How can a small helical protein recognize a surface crowded with carboxylates? The site on the bacterial nitrogen regulatory protein P-II sets aspartates and glutamates, which water solvates well, around an aromatic tyrosine. A binder has to compensate for the water it displaces. The structures and changes in binding described here all come from computation, not from measurement.

Target sequence: MFLIQAIIRPEKMAEVTDALAEADIQALTKVPVIGRGRQSGLKVGDICYKELPKEMIMTVVEDYMKDDAVQTIIKTARVGEGNRGDGRVFVIPVAESYNIRTGEQDDE

Starting binder, 77 residues: SLELRADMRRYVELLKIVDERGVEALSPDDLADGARVREKPRSSRSYRRALDRETKKNPGLIAAHKALRDRLVAMAQ

Co-folded model of the target and the binder:
């Protein structure tokens, strides 16, 4: 069981969530975040914005879905063939997961 | 539920056919069964748990599952 954390462009959120739903991944959490990447930021007129709004997706997947979830996010979140600022996907092993409503543990 | 368990057993049978012979080996009735199992409102968690168990026993079913899902999604469009 893995937690997938993806930091993506806000304008890609709808496309990414639609693609995840098509891959049977419907349950997710969205978190608005501020990202500071390696590039110099966004220039609007004479102003350079070094910190940009991003969206973080959090979803938990079983082992058989992990590779598909990661590839689905990468493919749909990138601009063209990939650009700086497209984001990053983290794959985090989940040791234990509990349902708050029931108190029951999901899987070992 | 017993109905959901039978549905997931059928789905795993389809995955074994796809793993061995490809998705093209499935009959129209096989594809209809696969579509029915995927559309049930309560199958998401039980579906995932069953697939996790079966794909741990036979990792070849991971690619079979993706192939069948992609075929069924294409048919629904």
């Amino acid at each position: 069981m893995f937690l997938i954390q993806a930091i993506i462009r806000p304008e890609k959120m709808a496309e990414v969530t639609d693609a995840l739903a098509e891959a049977d991944i419907q349950a997710l959490t969205k978190v608005p975040v501020i990202g500071r990447g390696r590039q110099s930021g966004l220039k609007v007129g004479d102003i350079c914005y070094k910190e940009l709004p991003k969206e973080m997706i959090m979803t938990v997947v079983e082992d058989y879905m992990k590779d598909d979830a990661v590839q689905t996010i990468i493919k749909t979140a990138r601009v063209g063939e990939g650009n700086r600022g497209d984001g990053r996907v983290f794959v985090i092993p989940v040791a234990e997961s509990y349902n708050i409503r029931t108190g029951e543990q999901d899987d070992e | 539920s017993l109905e959901l368990r039978a549905d997931m057993r059928r789905y795993v049978e389809l995955l074994k056919i796809v793993d061995e012979r490809g998705v093209e080996a499935l009959s129209p009735d096989d594809l209809a069964d696969g579509a029915r199992v995927r559309e049930k409102p309560r199958s998401s968690r039980s579906y995932r748990r069953a697939l996790d168990r079966e794909t741990k026993k036979n990792p070849g079913l991971i690619a079979a599952h993706k192939a069948l899902r992609d075929r069924l999604v294409a048919m629904a469009q």

The binder meets the site with helices 2, 3 and 4. Each candidate mutates the baseline, the best design so far, at two positions, so an outcome belongs to the pair and any explanation is an inference.

## Candidate 1: helices 2 and 4

Binder R38 forms a salt bridge with target D24, and K66 rests against target D68. What does R38N/K66H do?

Prediction: The candidate ranks far lower, and no reliable binding pose emerges. Asparagine is neutral and histidine mostly so, which probably weakens the attraction to both aspartates.

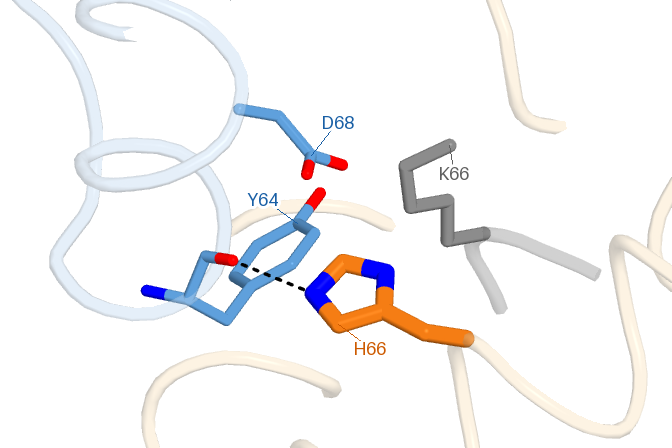
K66H near target Y64 and D68, with the old side chain gray, the new one orange and target residues blue. In every panel, a dashed line is a polar contact in that particular model; the text counts only contacts that most of the models share.

## Candidate 2: two tyrosines

In helix 3, D52 lies against target E62 and Y64, close to the like charges of E62 and D63. K56 pairs with target D63. How does D52Y/K56Y fare?

Prediction: The modelled interface deteriorates sharply, leaving the binder's placement uncertain. Any relief of repulsion seems outweighed by two bulky rings and the removal of lysine's charge.

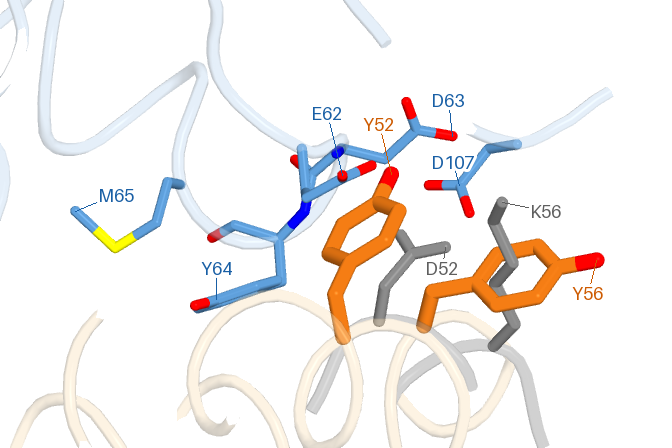
D52Y/K56Y laid onto the baseline pose, near target E62, D63 and Y64.

## Candidate 3: a proline and an arginine

P41 in helix 2 has no consistent target contact, while R49 in helix 3 forms a salt bridge with target D106. What follows from P41L/R49K?

Prediction: The modelled interface improves greatly, and this becomes the baseline. K49 keeps the bridge and L41 grazes target Y64. Binder R42 gains packing and a salt bridge with target D24, plus a hydrogen bond to Q26, while binder Q77 loses its hydrogen bond to target E22. Replacing proline may let helix 2 present R42 better, although lysine could also contribute.

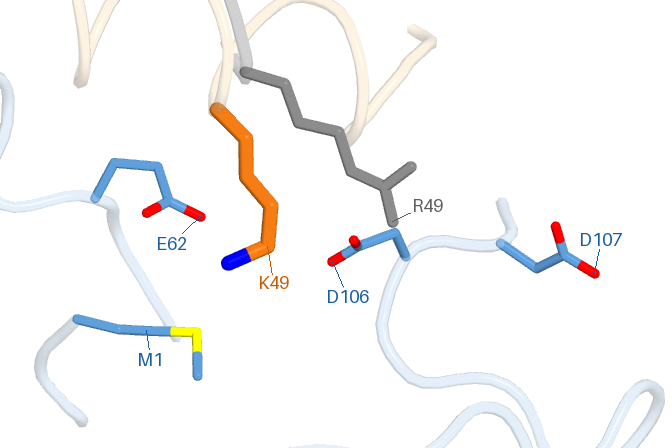
R49K beside target E62, D106 and D107.

## Candidate 4: serine and glutamate

R45 in helix 3 has a backbone hydrogen bond with target E108, and D70 in helix 4 makes no steady contact. Where does R45S/D70E rank?

Prediction: It ranks higher, and both mutations join the baseline. S45 hydrogen-bonds to target D106, while E70 still has no partner. Packing of binder R42 on target Q26, and of binder R48 on target M65, is lost. A small hydroxyl may fit beside D106 better than a long cation, though glutamate's greater helix propensity could help too.

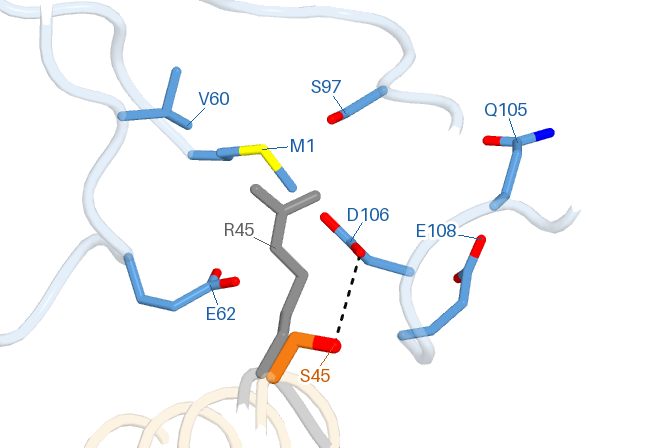
R45S near target E62, D106 and E108.

## Candidate 5: moving an arginine

Binder R38 packs and pairs with target D24, and in the current baseline K49 bridges to target E62. What happens with R38A/K49R?

Prediction: This candidate ranks much lower. A38 loses its hold, R49 pairs with target D106 in place of E62, and binder R42 loses its hydrogen bond to target Q26. A new hydrogen bond from binder R69 to the target's E22 backbone apparently cannot offset the looser grip of helix 2.

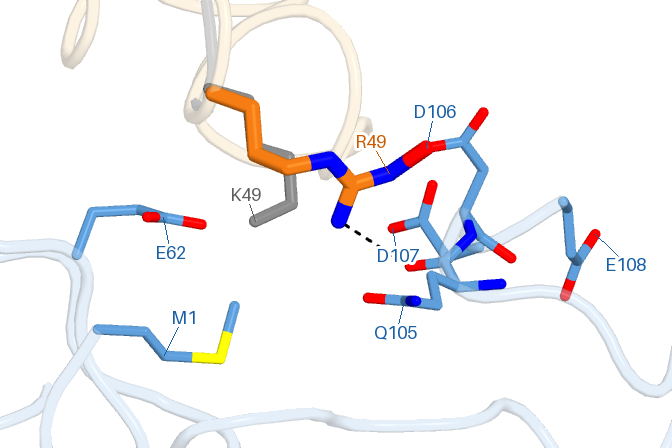
K49R among target E62, D106 and D107.

## Candidate 6: two arginines

R48 in helix 3 only brushes target E62 and Y64. R69 in helix 4 lies across target A23 and D24 and forms a salt bridge with D68. What is the effect of R48Q/R69V?

Prediction: A large deterioration of the modelled interface follows. Q48 settles against target M65 and binder R42 against target Q26, but V69 retains only the D24 contact. Losing the D68 bridge and two positive charges is the likely cost.

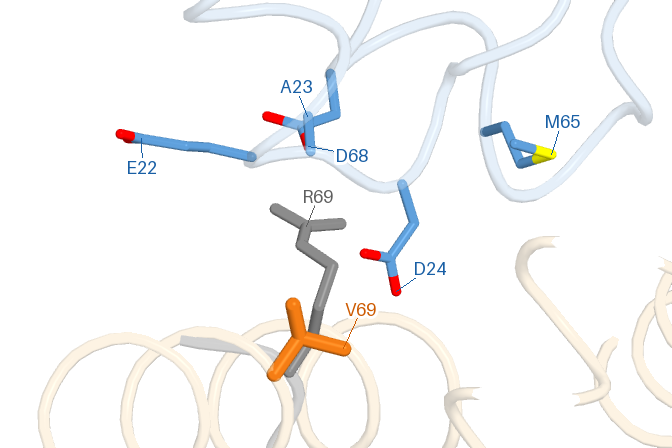
R69V near target A23, D24 and D68.

## Candidate 7: exchanging cations

Binder R48 skims target E62 and Y64, while K66 now both packs and pairs with target D68. Does R48K/K66R, which conserves charge, change anything?

Prediction: It ranks lower. R66 preserves the D68 contacts, K48 packs against target M65, and binder S45 gains contact with target D107. These contacts offer no clear explanation for the decline.

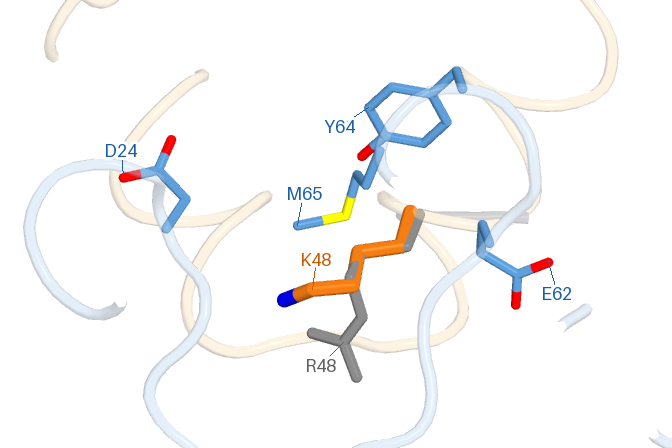
R48K near target E62, Y64 and M65.

## Candidate 8: two asparagines

In helix 3, R53 has no regular partner, whereas K56 packs and pairs with target D63. How does R53N/K56N compare?

Prediction: The modelled interface deteriorates. Neither asparagine makes a lasting target contact. The missing D63 bridge is a plausible cause, along with reduced positive charge and asparagine's poor helix propensity.

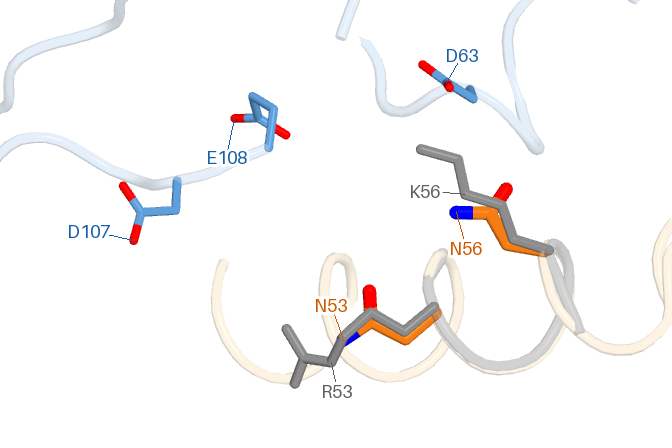
R53N/K56N with target D63, D107 and E108.

## Candidate 9: aromatics in helix 3

Binder L51 sits against target Y64, and K56 bridges to target D63. What comes of L51F/K56Y?

Prediction: The pair ranks below the baseline. F51 still meets target Y64, but Y56 finds no partner. Binder R42 gains contacts with target Q26 and the A21 backbone, and binder R48 with target M65. As with N56, losing the D63 bridge may be what matters.

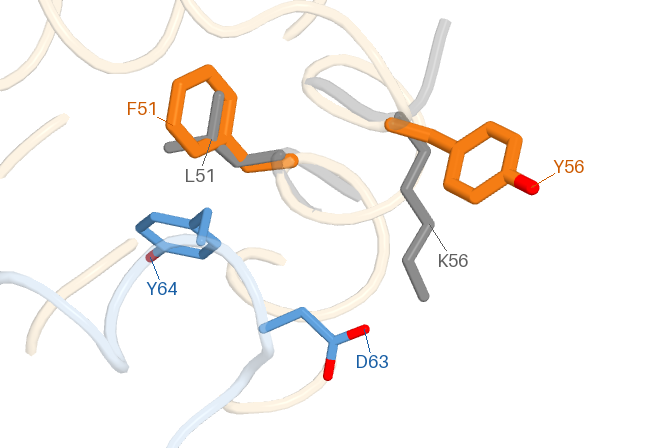
L51F/K56Y beside target D63 and Y64.

## Candidate 10: lysine and tyrosine

Binder S45 hydrogen-bonds to target D106, and V73 in helix 4 touches target E22. Where does S45K/V73Y land?

Prediction: It lands lower in the ranking. Y73 keeps the E22 contact, and K45 lies against target D106 and D107 without a salt bridge or serine's hydrogen bond. Positive charge near carboxylates seems insufficient without suitable geometry, though the tyrosine may share responsibility.

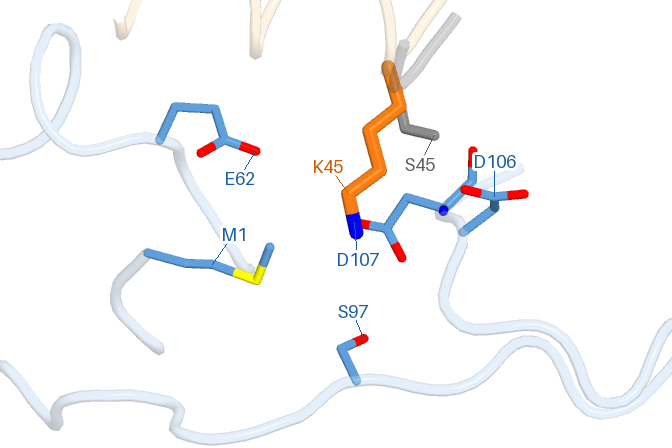
S45K near target D106 and D107.

## Candidate 11: valine and tryptophan

Binder L41 lightly touches target Y64, while K49 pairs with target E62. How does the interface respond to L41V/K49W?

Prediction: The modelled interface deteriorates greatly. V41 still grazes Y64, but W49 trades the salt bridge for packing on target D107. Binder R38 stops packing on target D24, and binder R42 loses its bond to target Q26. Beyond the lost charge, β-branched valine may unsettle helix 2.

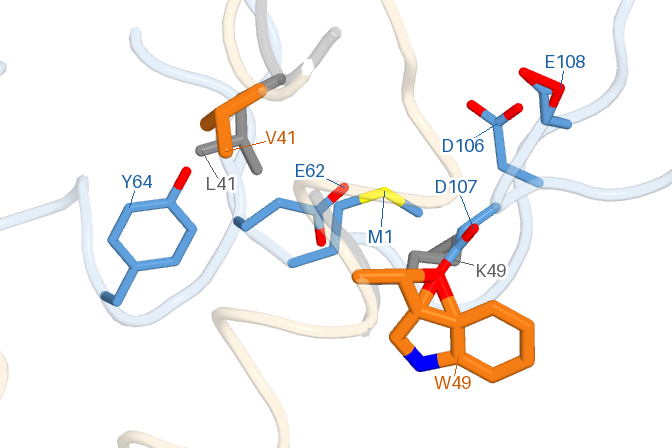
L41V/K49W with target E62, Y64 and D107.

## Candidate 12: within helix 2

Binder R38 packs and pairs with target D24, and L41 just reaches target Y64. What does R38K/L41N bring?

Prediction: The candidate ranks lower. K38 keeps both D24 interactions, while N41 loses touch with the target. Binder R42 and R69 stop packing on D24, and R42 exchanges its hydrogen bond to target Q26 for packing. Proline, valine and asparagine all favor helices less than leucine does, so position 41 may act by supporting R42.

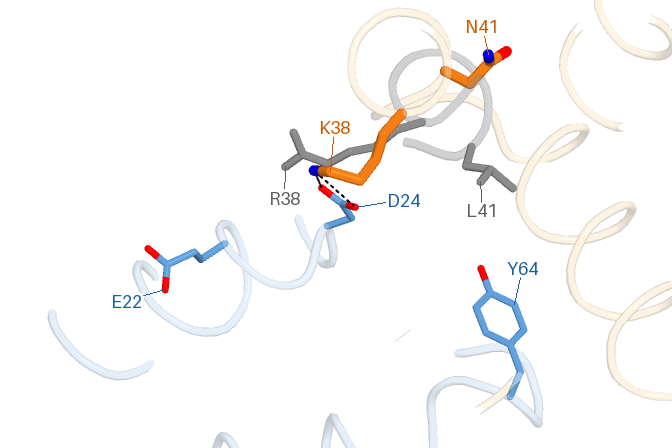
R38K/L41N near target D24 and Y64.

## Candidate 13: moving a negative charge

Despite nearby like charges, binder D52 packs on target E62 and Y64 and, in this baseline, hydrogen-bonds to the backbone of D63 and Y64. T55 also lies against target Y64. What about D52Q/T55E?

Prediction: It ranks far lower, with no dependable pose. Aspartate's short carboxylate may accept backbone hydrogen bonds in a geometry that neither glutamine nor tyrosine reproduces. E55 also brings negative charge to a packing position.

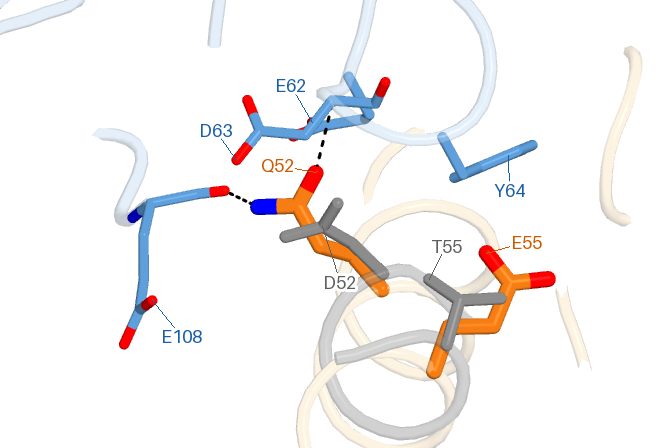
D52Q/T55E beside target E62, D63 and Y64.

## Candidate 14: arginine and proline

Binder S45 bonds to target D106, and R48 makes glancing contact with target E62 and Y64. How does S45R/R48P rank?

Prediction: Its rank is lower. P48 keeps the faint contacts, while R45 merely brushes target V60, S97 and D107. Like lysine, arginine fails to replace serine's bond to D106, and proline may also distort helix 3.

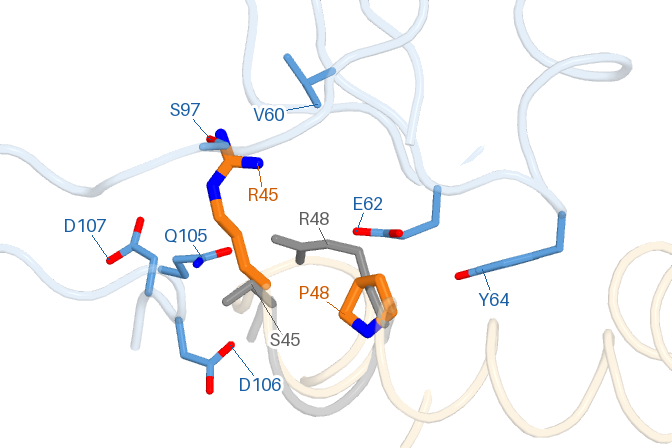
S45R/R48P near target E62, Y64 and D106.

## Candidate 15: positions 51 and 53

Binder L51 packs against target Y64, and R53 lacks a steady contact. What results from L51Y/R53K?

Prediction: The modelled interface deteriorates severely, and the binder cannot be placed with confidence. R53K conserves charge, so suspicion falls on Y51. Phenylalanine keeps the Y64 contact in candidate 9, suggesting that the extra hydroxyl is hard to accommodate.

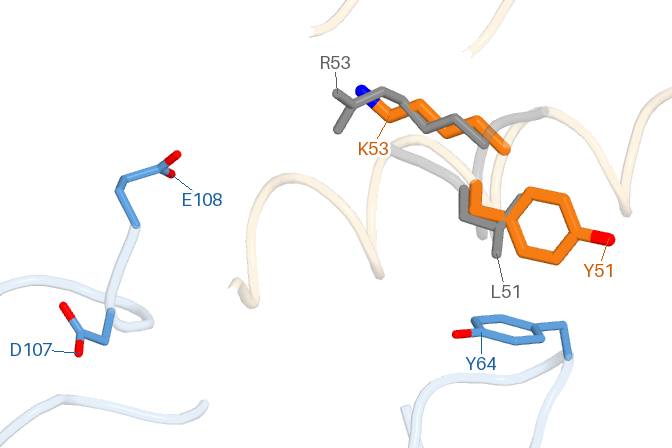
L51Y/R53K with target Y64, D107 and E108.

## Candidate 16: alanine and glutamate

Binder R42 packs and pairs with target D24 and hydrogen-bonds to Q26, while K66 bridges to target D68. What does R42A/K66E do?

Prediction: This pair ranks far below the baseline and yields no trustworthy pose. Alanine cannot make arginine's polar contacts, and glutamate probably turns attraction to D68 into repulsion.

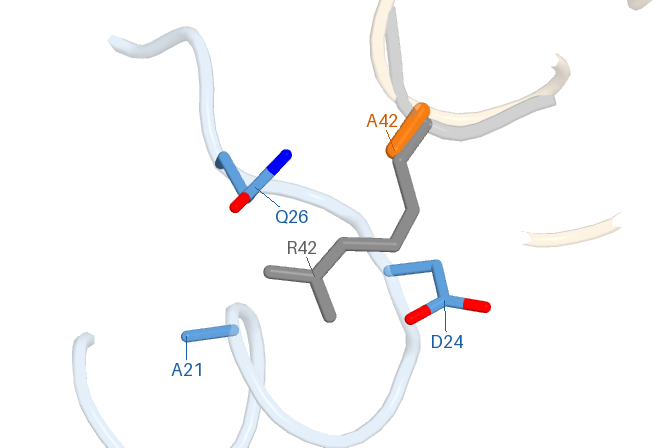
R42A laid onto the baseline pose, near target A21, D24 and Q26.

## What the target asks of a binder

The best design is candidate 4, carrying P41L/R45S/R49K/D70E. It ranks far higher than the start, and its interface is predicted with confidence.

Final binder: SLELRADMRRYVELLKIVDERGVEALSPDDLADGARVREKLRSSSSYRKALDRETKKNPGLIAAHKALRERLVAMAQ

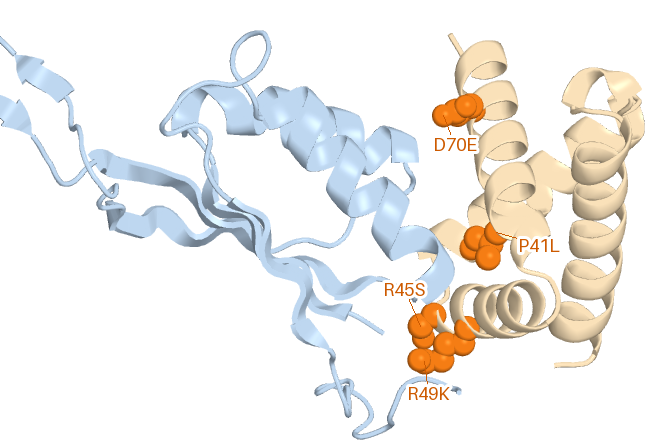
The final complex, with the target pale blue, the binder pale orange and side chains that differ from the start as orange spheres.

The predictions favor cations placed to reach particular target carboxylates: R38 and R42 at D24, K49 at E62, K56 at D63, and K66 and R69 at D68. They also favor two short polar residues, S45 for the target's D106 and D52 for its backbone at D63 and Y64, even though D52 sits among like charges.

Binder L51, T55, I62 and H65 pack around target Y64, and V73 rests on target E22. Leucine is favored at 41, perhaps for supporting helix 2 more than for its own contact.

With every mutation tested in a pair, these preferences remain tentative. The predictions argue against neutralizing or reversing the bridging cations, replacing D52, putting long cations at 45, or crowding helix 3 with aromatic rings, particularly tyrosine at 51.